Side-chain substitutions in a minibinder for an AlpA family regulator

A tryptophan on a beta strand, flanked by helices, is the most distinctive residue of this site. The target was an AlpA family transcriptional regulator from Frankiaceae, possibly just one domain, and the binder was an 86-residue minibinder. All structures and binding outcomes here were computed, not measured.

Target sequence: MAAAEIAQALGLGSARIYQIMKSDPTFPEPIATLRVGKIWLATDIEEWMRRTGRTPTRPTADSG

Starting binder: SLSPLEAMARRIKNAKAAIRRILREAPPSPETVRLRRLLRKFEDMDDPTVERIRRRARRRGGEAWMQLDLSDEEWALFERAARLGQ

Folding the sequences together gives this model.
């Protein structure tokens, strides 16, 4: 899943992802943390979305 | 074609080069303070680090996905610098 599709599927900008990470202990751990941001394995996020009943809302074509 | 992480790393590399060029020529200002801070944020995003993270993701059969933690102002500076650094 491409990065834009993951953000779209979560219905999020970057701030929402960090809010979810803080509030949901089941959100996947990053595989790296840098000063500029965090990095996840995309399949970990896809699996988390499947387990929590989240699905991609749409392909990236609609998010201008 | 580049993976999402590799594409971001290239954009950051271009932005770092552009920021360094600007800072060599510009007098001190609130803008140069923000640019230096942004440059420091990118410092640990270098080629060996990116390759190590890519390798970790490949071992798990997937790709790495990065979400930047930048303010709106930092995003604007980053996007402009990345274009100028190409």
């Amino acid at each position: 899943m491409a990065a834009a599709e993951i953000a779209q599927a979560l219905g999020l900008g970057s701030a929402r992802i960090y809010q979810i990470m803080k509030s949901d202990p089941t959100f996947p751990e990053p595989i790296a943390t840098l000063r500029v941001g965090k990095i996840w394995l995309a399949t970990d996020i896809e699996e988390w979305m499947r387990r929590t009943g989240r699905t991609p809302t749409r392909p990236t074509a609609d998010s201008g | 074609s580049l993976s999402p992480l590799e594409a971001m790393a290239r954009r950051i590399k271009n932005a770092k080069a552009a920021i360094r060029r600007i800072l060599r020529e510009a007098p001190p200002s609130p803008e140069t303070v923000r640019l230096r801070r942004l440059l420091r944020k990118f410092e640990d995003m270098d080629d060996p680090t990116v390759e190590r993270i890519r390798r970790r993701a490949r071992r798990r059969g997937g790709e790495a996905w990065m979400q930047l933690d930048l303010s709106d102002e930092e995003w604007a500076l980053f996007e402009r610098a990345a274009r100028l650094g190409q």

In the starting model, the binder's Trp65 and Gln67 formed backbone hydrogen bonds with the target's Trp40 and Lys38, pairing strand with strand. Binder Glu63 and Asp69 extended the pairing at either end. Each design was built on the best design so far and compared with it.

Design 1. With Met45 to Glu and Arg60 to Met, engagement with the target was predicted to be severely impaired. Binder Met45, in a loop, had rested on target Leu34, and Arg60, in the third helix, on target Leu41. The variant could not be placed reliably. A carboxylate beside leucine may have been unfavorable, but neither substitution was tested alone.

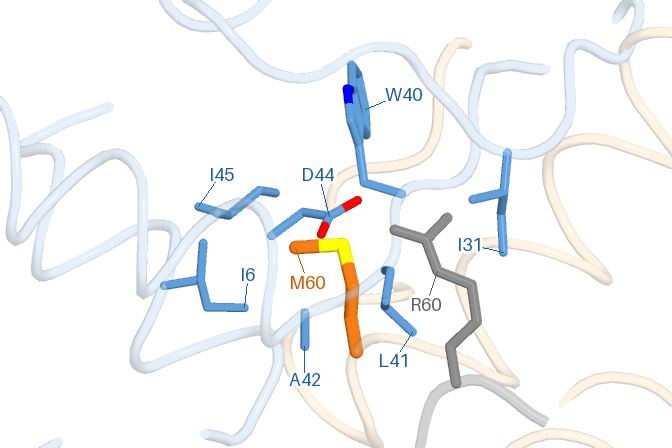
Arg60 to Met overlaid on the earlier pose, with the old side chain gray, the new one orange, and target residues including Leu41 and Asp44 blue. Here and below, any dashes link polar atoms that lie close in one sampled model; the text follows the consensus of the predictions, so the two can differ.

Design 2. Next came Leu68 to Val and Asp69 to Tyr: predicted binding worsened greatly. The binder's strand residue Leu68 had touched target Val36, while Asp69, just beyond it, lay against target Tyr18 and bonded to the Val36 backbone. No dependable complex emerged to show whether the shorter side chain or the added ring was responsible.

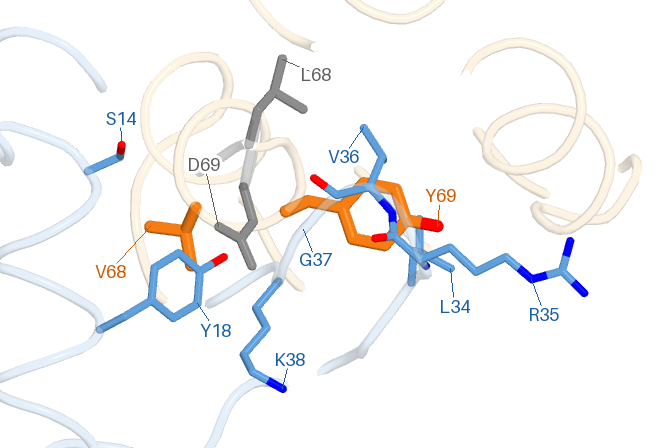
Leu68 to Val and Asp69 to Tyr overlaid on the earlier pose, near target Tyr18 and Val36.

Design 3. Versus the starting binder, Met66 to Ile bound better in the prediction and was carried forward. This strand position kept its contact with target Ile39, lost Gly37 and gained backbone hydrogen bonds with Ala4 and Ile6. Binder Trp65 also shifted from target Ile17 and Trp40 toward Ala9 and Ala42. Isoleucine branches at its beta carbon and favors strands, which may have steadied the pairing.

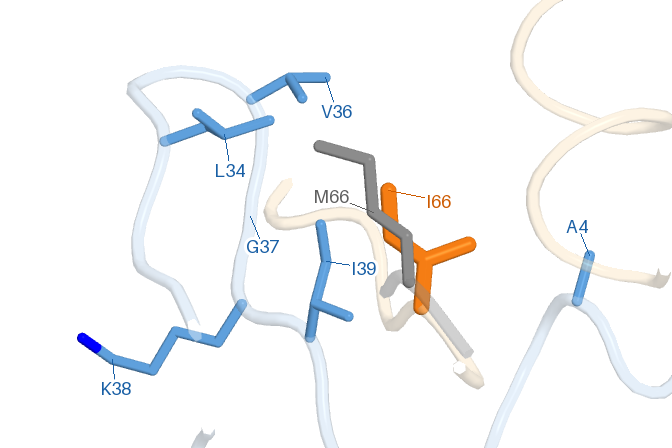
Met66 to Ile, with target Ala4, Gly37 and Ile39.

Design 4. Under Ile53 to Leu and Ile66 to Phe, modelled affinity fell sharply. Position 53, in the binder's third helix, still met target Ala32 and Ile39. Phe66 lay against target Lys38 and Ile39 but lacked the backbone bonds to Ala4 and Ile6. The ring may have been too bulky, although Leu53 could also have contributed.

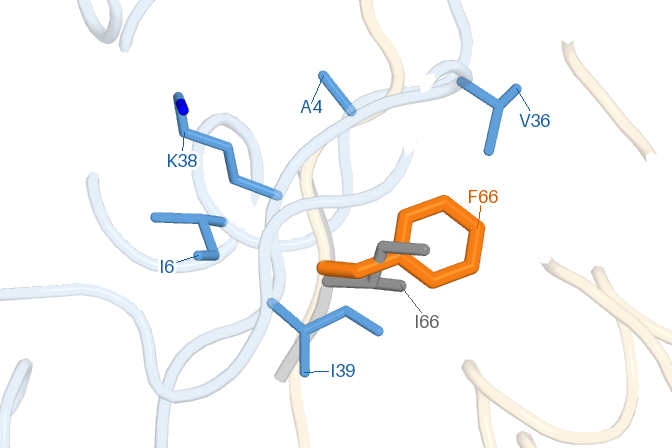
Ile66 to Phe, with target Ala4, Ile6, Lys38 and Ile39.

Design 5. The Gln67 to Ala variant looked, in the model, like neither a better nor a worse binder than design 3. Glutamine's hydrogen bonds to target Glu5 and Ala7 disappeared, while alanine kept the backbone bonds to Tyr18 and Lys38 and nestled against Tyr18 and Trp40. The long polar side chain apparently offered little net benefit.

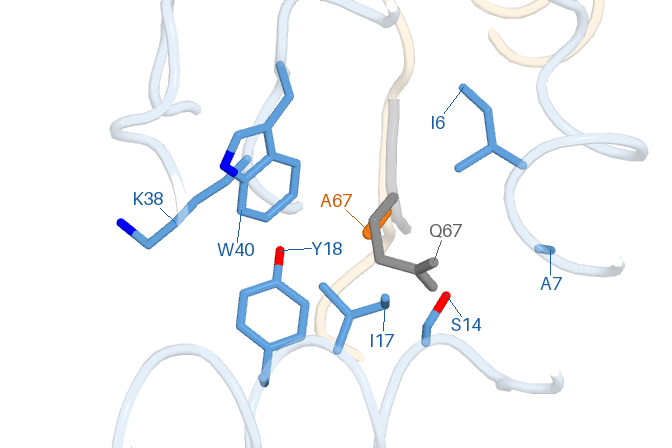
Gln67 to Ala, with target Tyr18, Lys38 and Trp40.

Design 6. When the binder took on Arg60 to Pro and Ala64 to Val, its expected engagement was impaired. Position 60 lost its hold on target Leu41, whereas Val64, on the strand, pressed against target Ile39, which alanine had only grazed. Proline lacks a backbone NH and may have disturbed the third helix, but its effect was not separated from valine's.

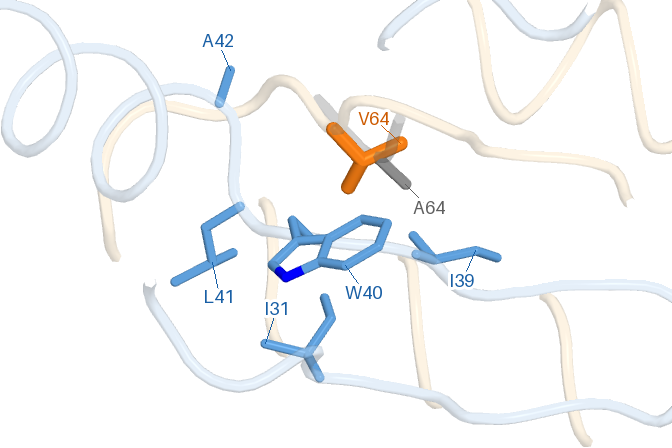
Ala64 to Val, with target Ile39, Trp40 and Leu41.

Design 7. For Glu63 to Arg together with Trp65 to Tyr, computed binding worsened. Arg63, in the loop before the binder's strand, kept the backbone bond to target Ala42 and added a salt bridge to Glu46. Tyr65 touched target Ala7 but gave up tryptophan's packing against Ile6, Ala9, Ala42 and Ile45. That loss of nonpolar contact plausibly outweighed the new charge pair.

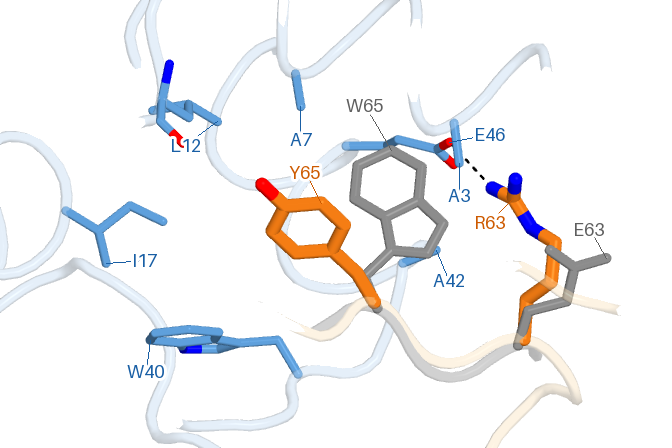
Glu63 to Arg and Trp65 to Tyr, with target Ala7, Trp40, Ala42 and Glu46.

Design 8. Against the best design so far, Gln67 to Arg with Asp69 to Ile was predicted to bind far worse. Both original residues had touched target Tyr18 and taken part in the backbone pairing. The variant's position was too uncertain to interpret, so crowding by the long, charged arginine remained only a guess.

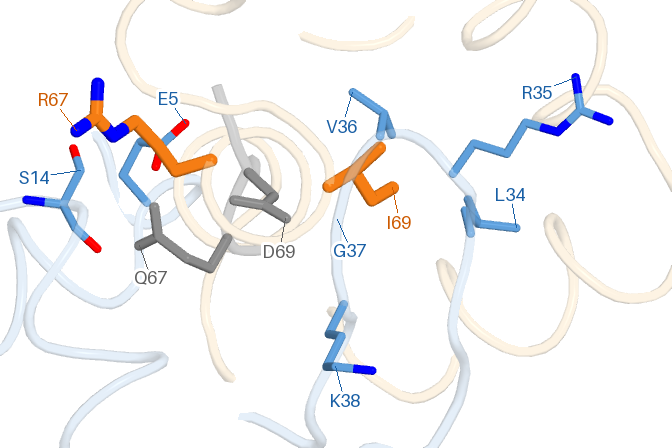
Gln67 to Arg and Asp69 to Ile overlaid on the earlier pose, near target Ser14, Val36 and Lys38.

Design 9. Under Trp65 to Ile, predicted affinity hardly moved, and design 3 stayed in place. Isoleucine retained the backbone bond to target Trp40 and settled among Ile6, Ala7, Leu10 and Ala42. This nonpolar patch of the target seemed to accept a branched aliphatic side chain as readily as a large ring.

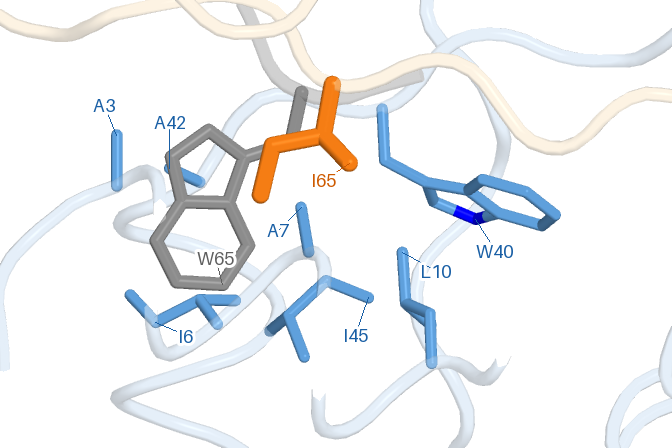
Trp65 to Ile, with target Ile6, Ala7, Leu10 and Ala42.

Design 10. The Pro4 to Trp variant looked like a worse binder in the prediction. Proline, early in the binder's first helix, had sat against target Ala4, but tryptophan merely brushed Ala3. Binder Gln67 also lost its bond to target Ala7. The large ring apparently found nowhere to settle on these small residues.

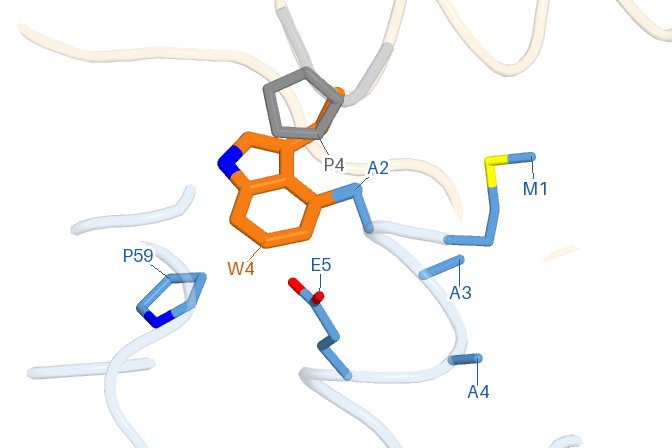
Pro4 to Trp, with target Ala3 and Ala4.

Design 11. With Leu68 to Arg, engagement was expected to be badly impaired. Leucine had given the binder's strand a hydrophobic contact with target Val36, and the variant had no trustworthy binding arrangement. Burying a charge is costly, which could explain why arginine was a poor replacement.

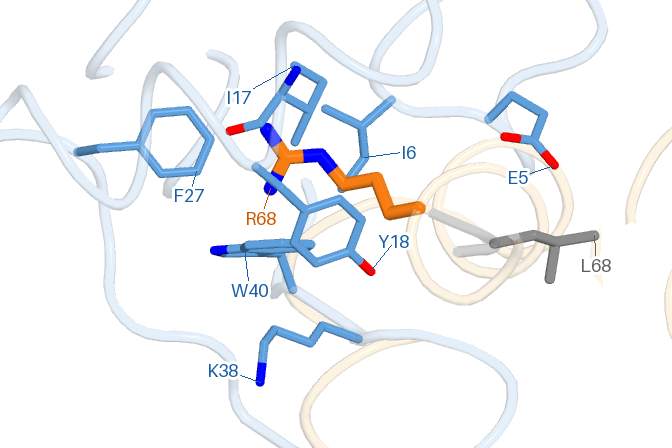
Leu68 to Arg overlaid on the earlier pose, near target Tyr18, Lys38 and Trp40.

Design 12. The substitutions here were Leu5 to Phe and Trp65 to Val: modelled binding held, and neither was kept. Phe5, in the binder's first helix, met target Ile39 as leucine had. Val65 contacted target Ala7, Leu10, Trp40 and Ala42, again suggesting that a smaller nonpolar residue could serve, while binder Gln67 lost its bond to Ala7.

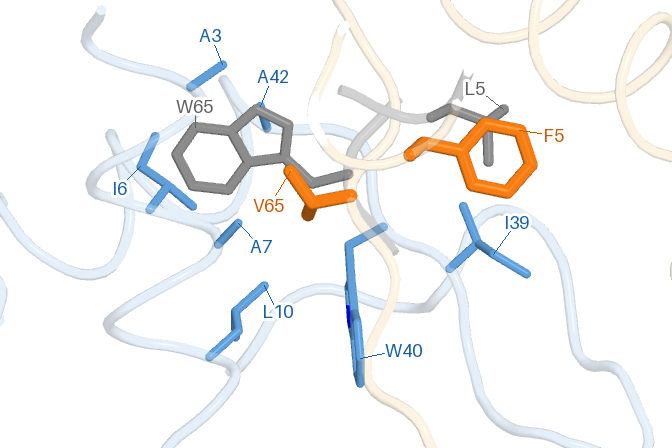
Leu5 to Phe and Trp65 to Val, with target Ala7, Leu10, Ile39 and Trp40.

Design 13. Versus the best design so far, Gln67 to Ile bound about equally well in the model and was not adopted. Isoleucine lay against target Ser14, Ile17, Tyr18 and Trp40, with the bonds from its backbone intact. Added nonpolar contact may have offset the loss of glutamine's hydrogen bonds.

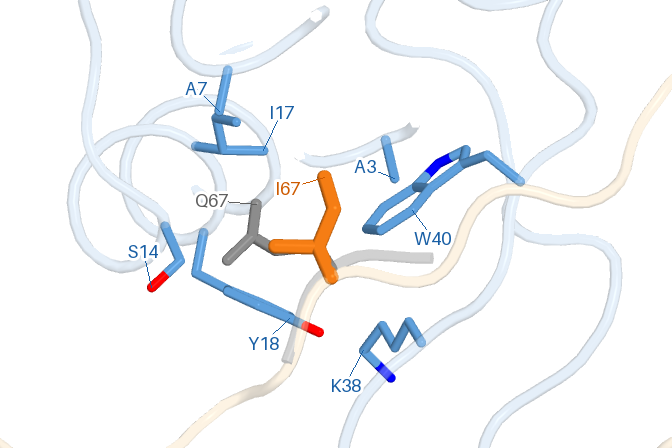
Gln67 to Ile, with target Ser14, Ile17, Tyr18 and Trp40.

Design 14. Under Trp65 to Lys, computed affinity dropped steeply. The backbone bond to target Trp40 survived, but lysine replaced none of the packing against Ile6, Ala9, Ala42 and Ile45. Strand pairing alone seemed insufficient when a charged side chain faced this hydrophobic surface.

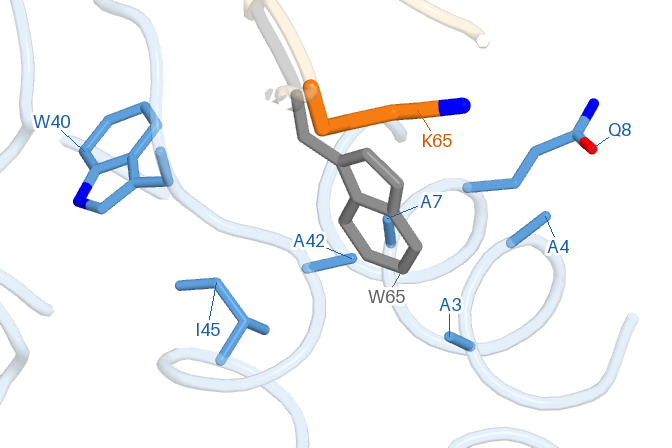
Trp65 to Lys, with target Trp40, Ala42 and Ile45.

Design 15. The variant combining Trp65 to Val and Gln67 to Ala looked like a better binder in the prediction and became the best design so far. Val65 fitted among target Ile6, Ala7, Leu10, Trp40 and Ala42, and Ala67 against Leu10, Tyr18 and Trp40. The backbone of binder Leu68 gained a hydrogen bond to target Ser14. Ala67 alone had been neutral, as had Val65 alongside Phe5, so shrinking both neighbors may have let the strand seat more closely.

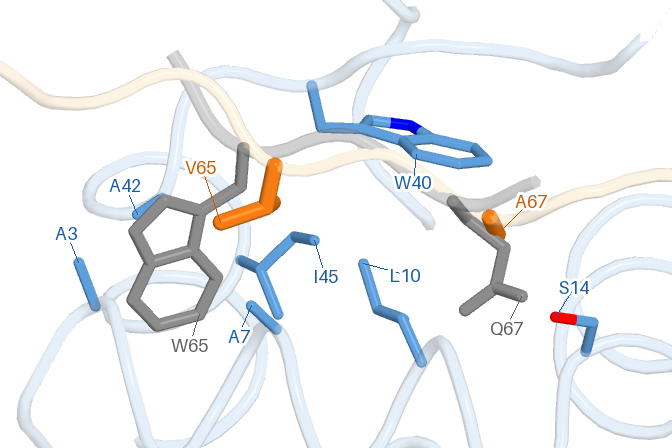
Trp65 to Val and Gln67 to Ala, with target Ala7, Leu10, Ser14 and Trp40.

Design 16. When this new binder took on Leu68 to Arg, predicted engagement was greatly impaired. Leu68 had supplied both the contact with target Val36 and the backbone bond to Ser14. As in design 11, no reliable complex formed in the model, suggesting that smaller neighbors made the charge no easier to accommodate.

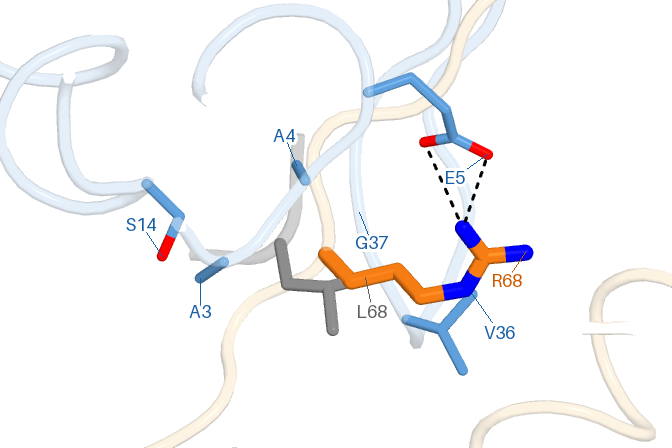
Leu68 to Arg overlaid on the earlier pose, near target Ser14, Val36 and Gly37.

Design 17. For Glu63 to Leu with Ala67 to Ser, expected binding worsened. Leu63 preserved the contacts with target Ala3 and Ala42. Ser67 stayed against target Trp40 but lost Leu10 and Tyr18, and binder Leu68 lost its bond to Ser14. These losses hinted that a hydroxyl suited the spot poorly, though serine was not tested alone.

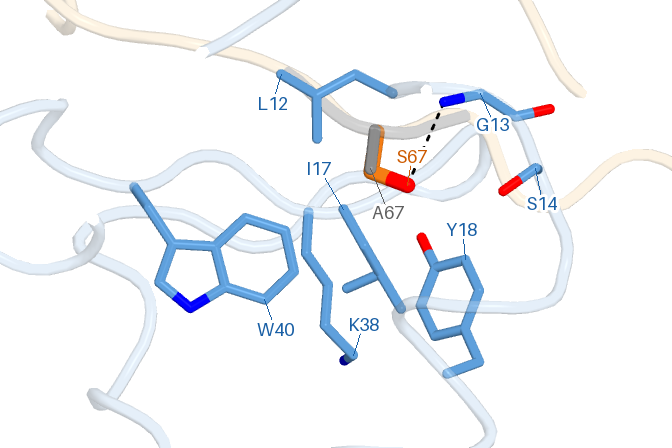
Ala67 to Ser, with target Ser14, Tyr18 and Trp40.

Design 15 ranked best overall. It carried Trp65 to Val, Met66 to Ile and Gln67 to Ala, had a confidently modelled interface, and was predicted to bind far better than the start.

Final binder: SLSPLEAMARRIKNAKAAIRRILREAPPSPETVRLRRLLRKFEDMDDPTVERIRRRARRRGGEAVIALDLSDEEWALFERAARLGQ

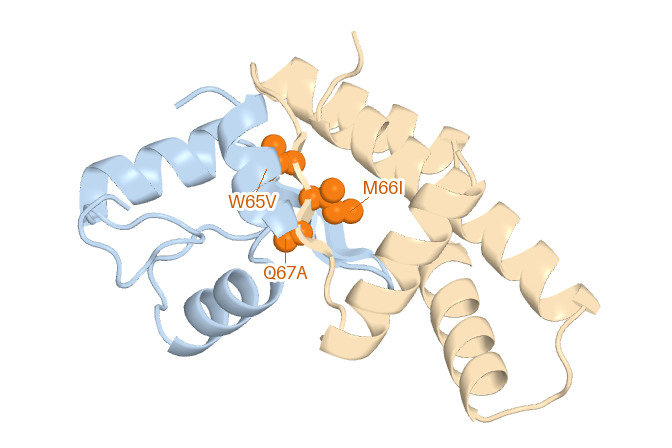
The final complex, with the target pale blue, the binder pale orange and the side chains that differ from the start as orange spheres.

For this target, the predictions favored a binder whose residues 63 to 69 paired backbone to backbone with target Ala42, Trp40, Lys38 and Val36. Side chains alternate faces along a strand, so binder positions 65 and 67 shared the patch around target Leu10 and Trp40, where compact, nonpolar valine and alanine did best together. On the other face, isoleucine at 66 suited target Ile39, and leucine at 68 suited Val36.

Around that strand, the favored binder kept a compact Pro4 against the target's first helix, and hydrophobic Leu5, Phe42, Met45 and Ile53 over target Leu34, Val36 and Ile39. Its Arg60 reached target Leu41 and Asp44, and its Asp69 lay beside Tyr18. The predictions argued most clearly against lysine at 65, arginine at 68 and tryptophan at 4. Phenylalanine at 66, tyrosine at 65, serine or arginine at 67 and proline at 60 also looked risky, although each appeared only alongside another substitution.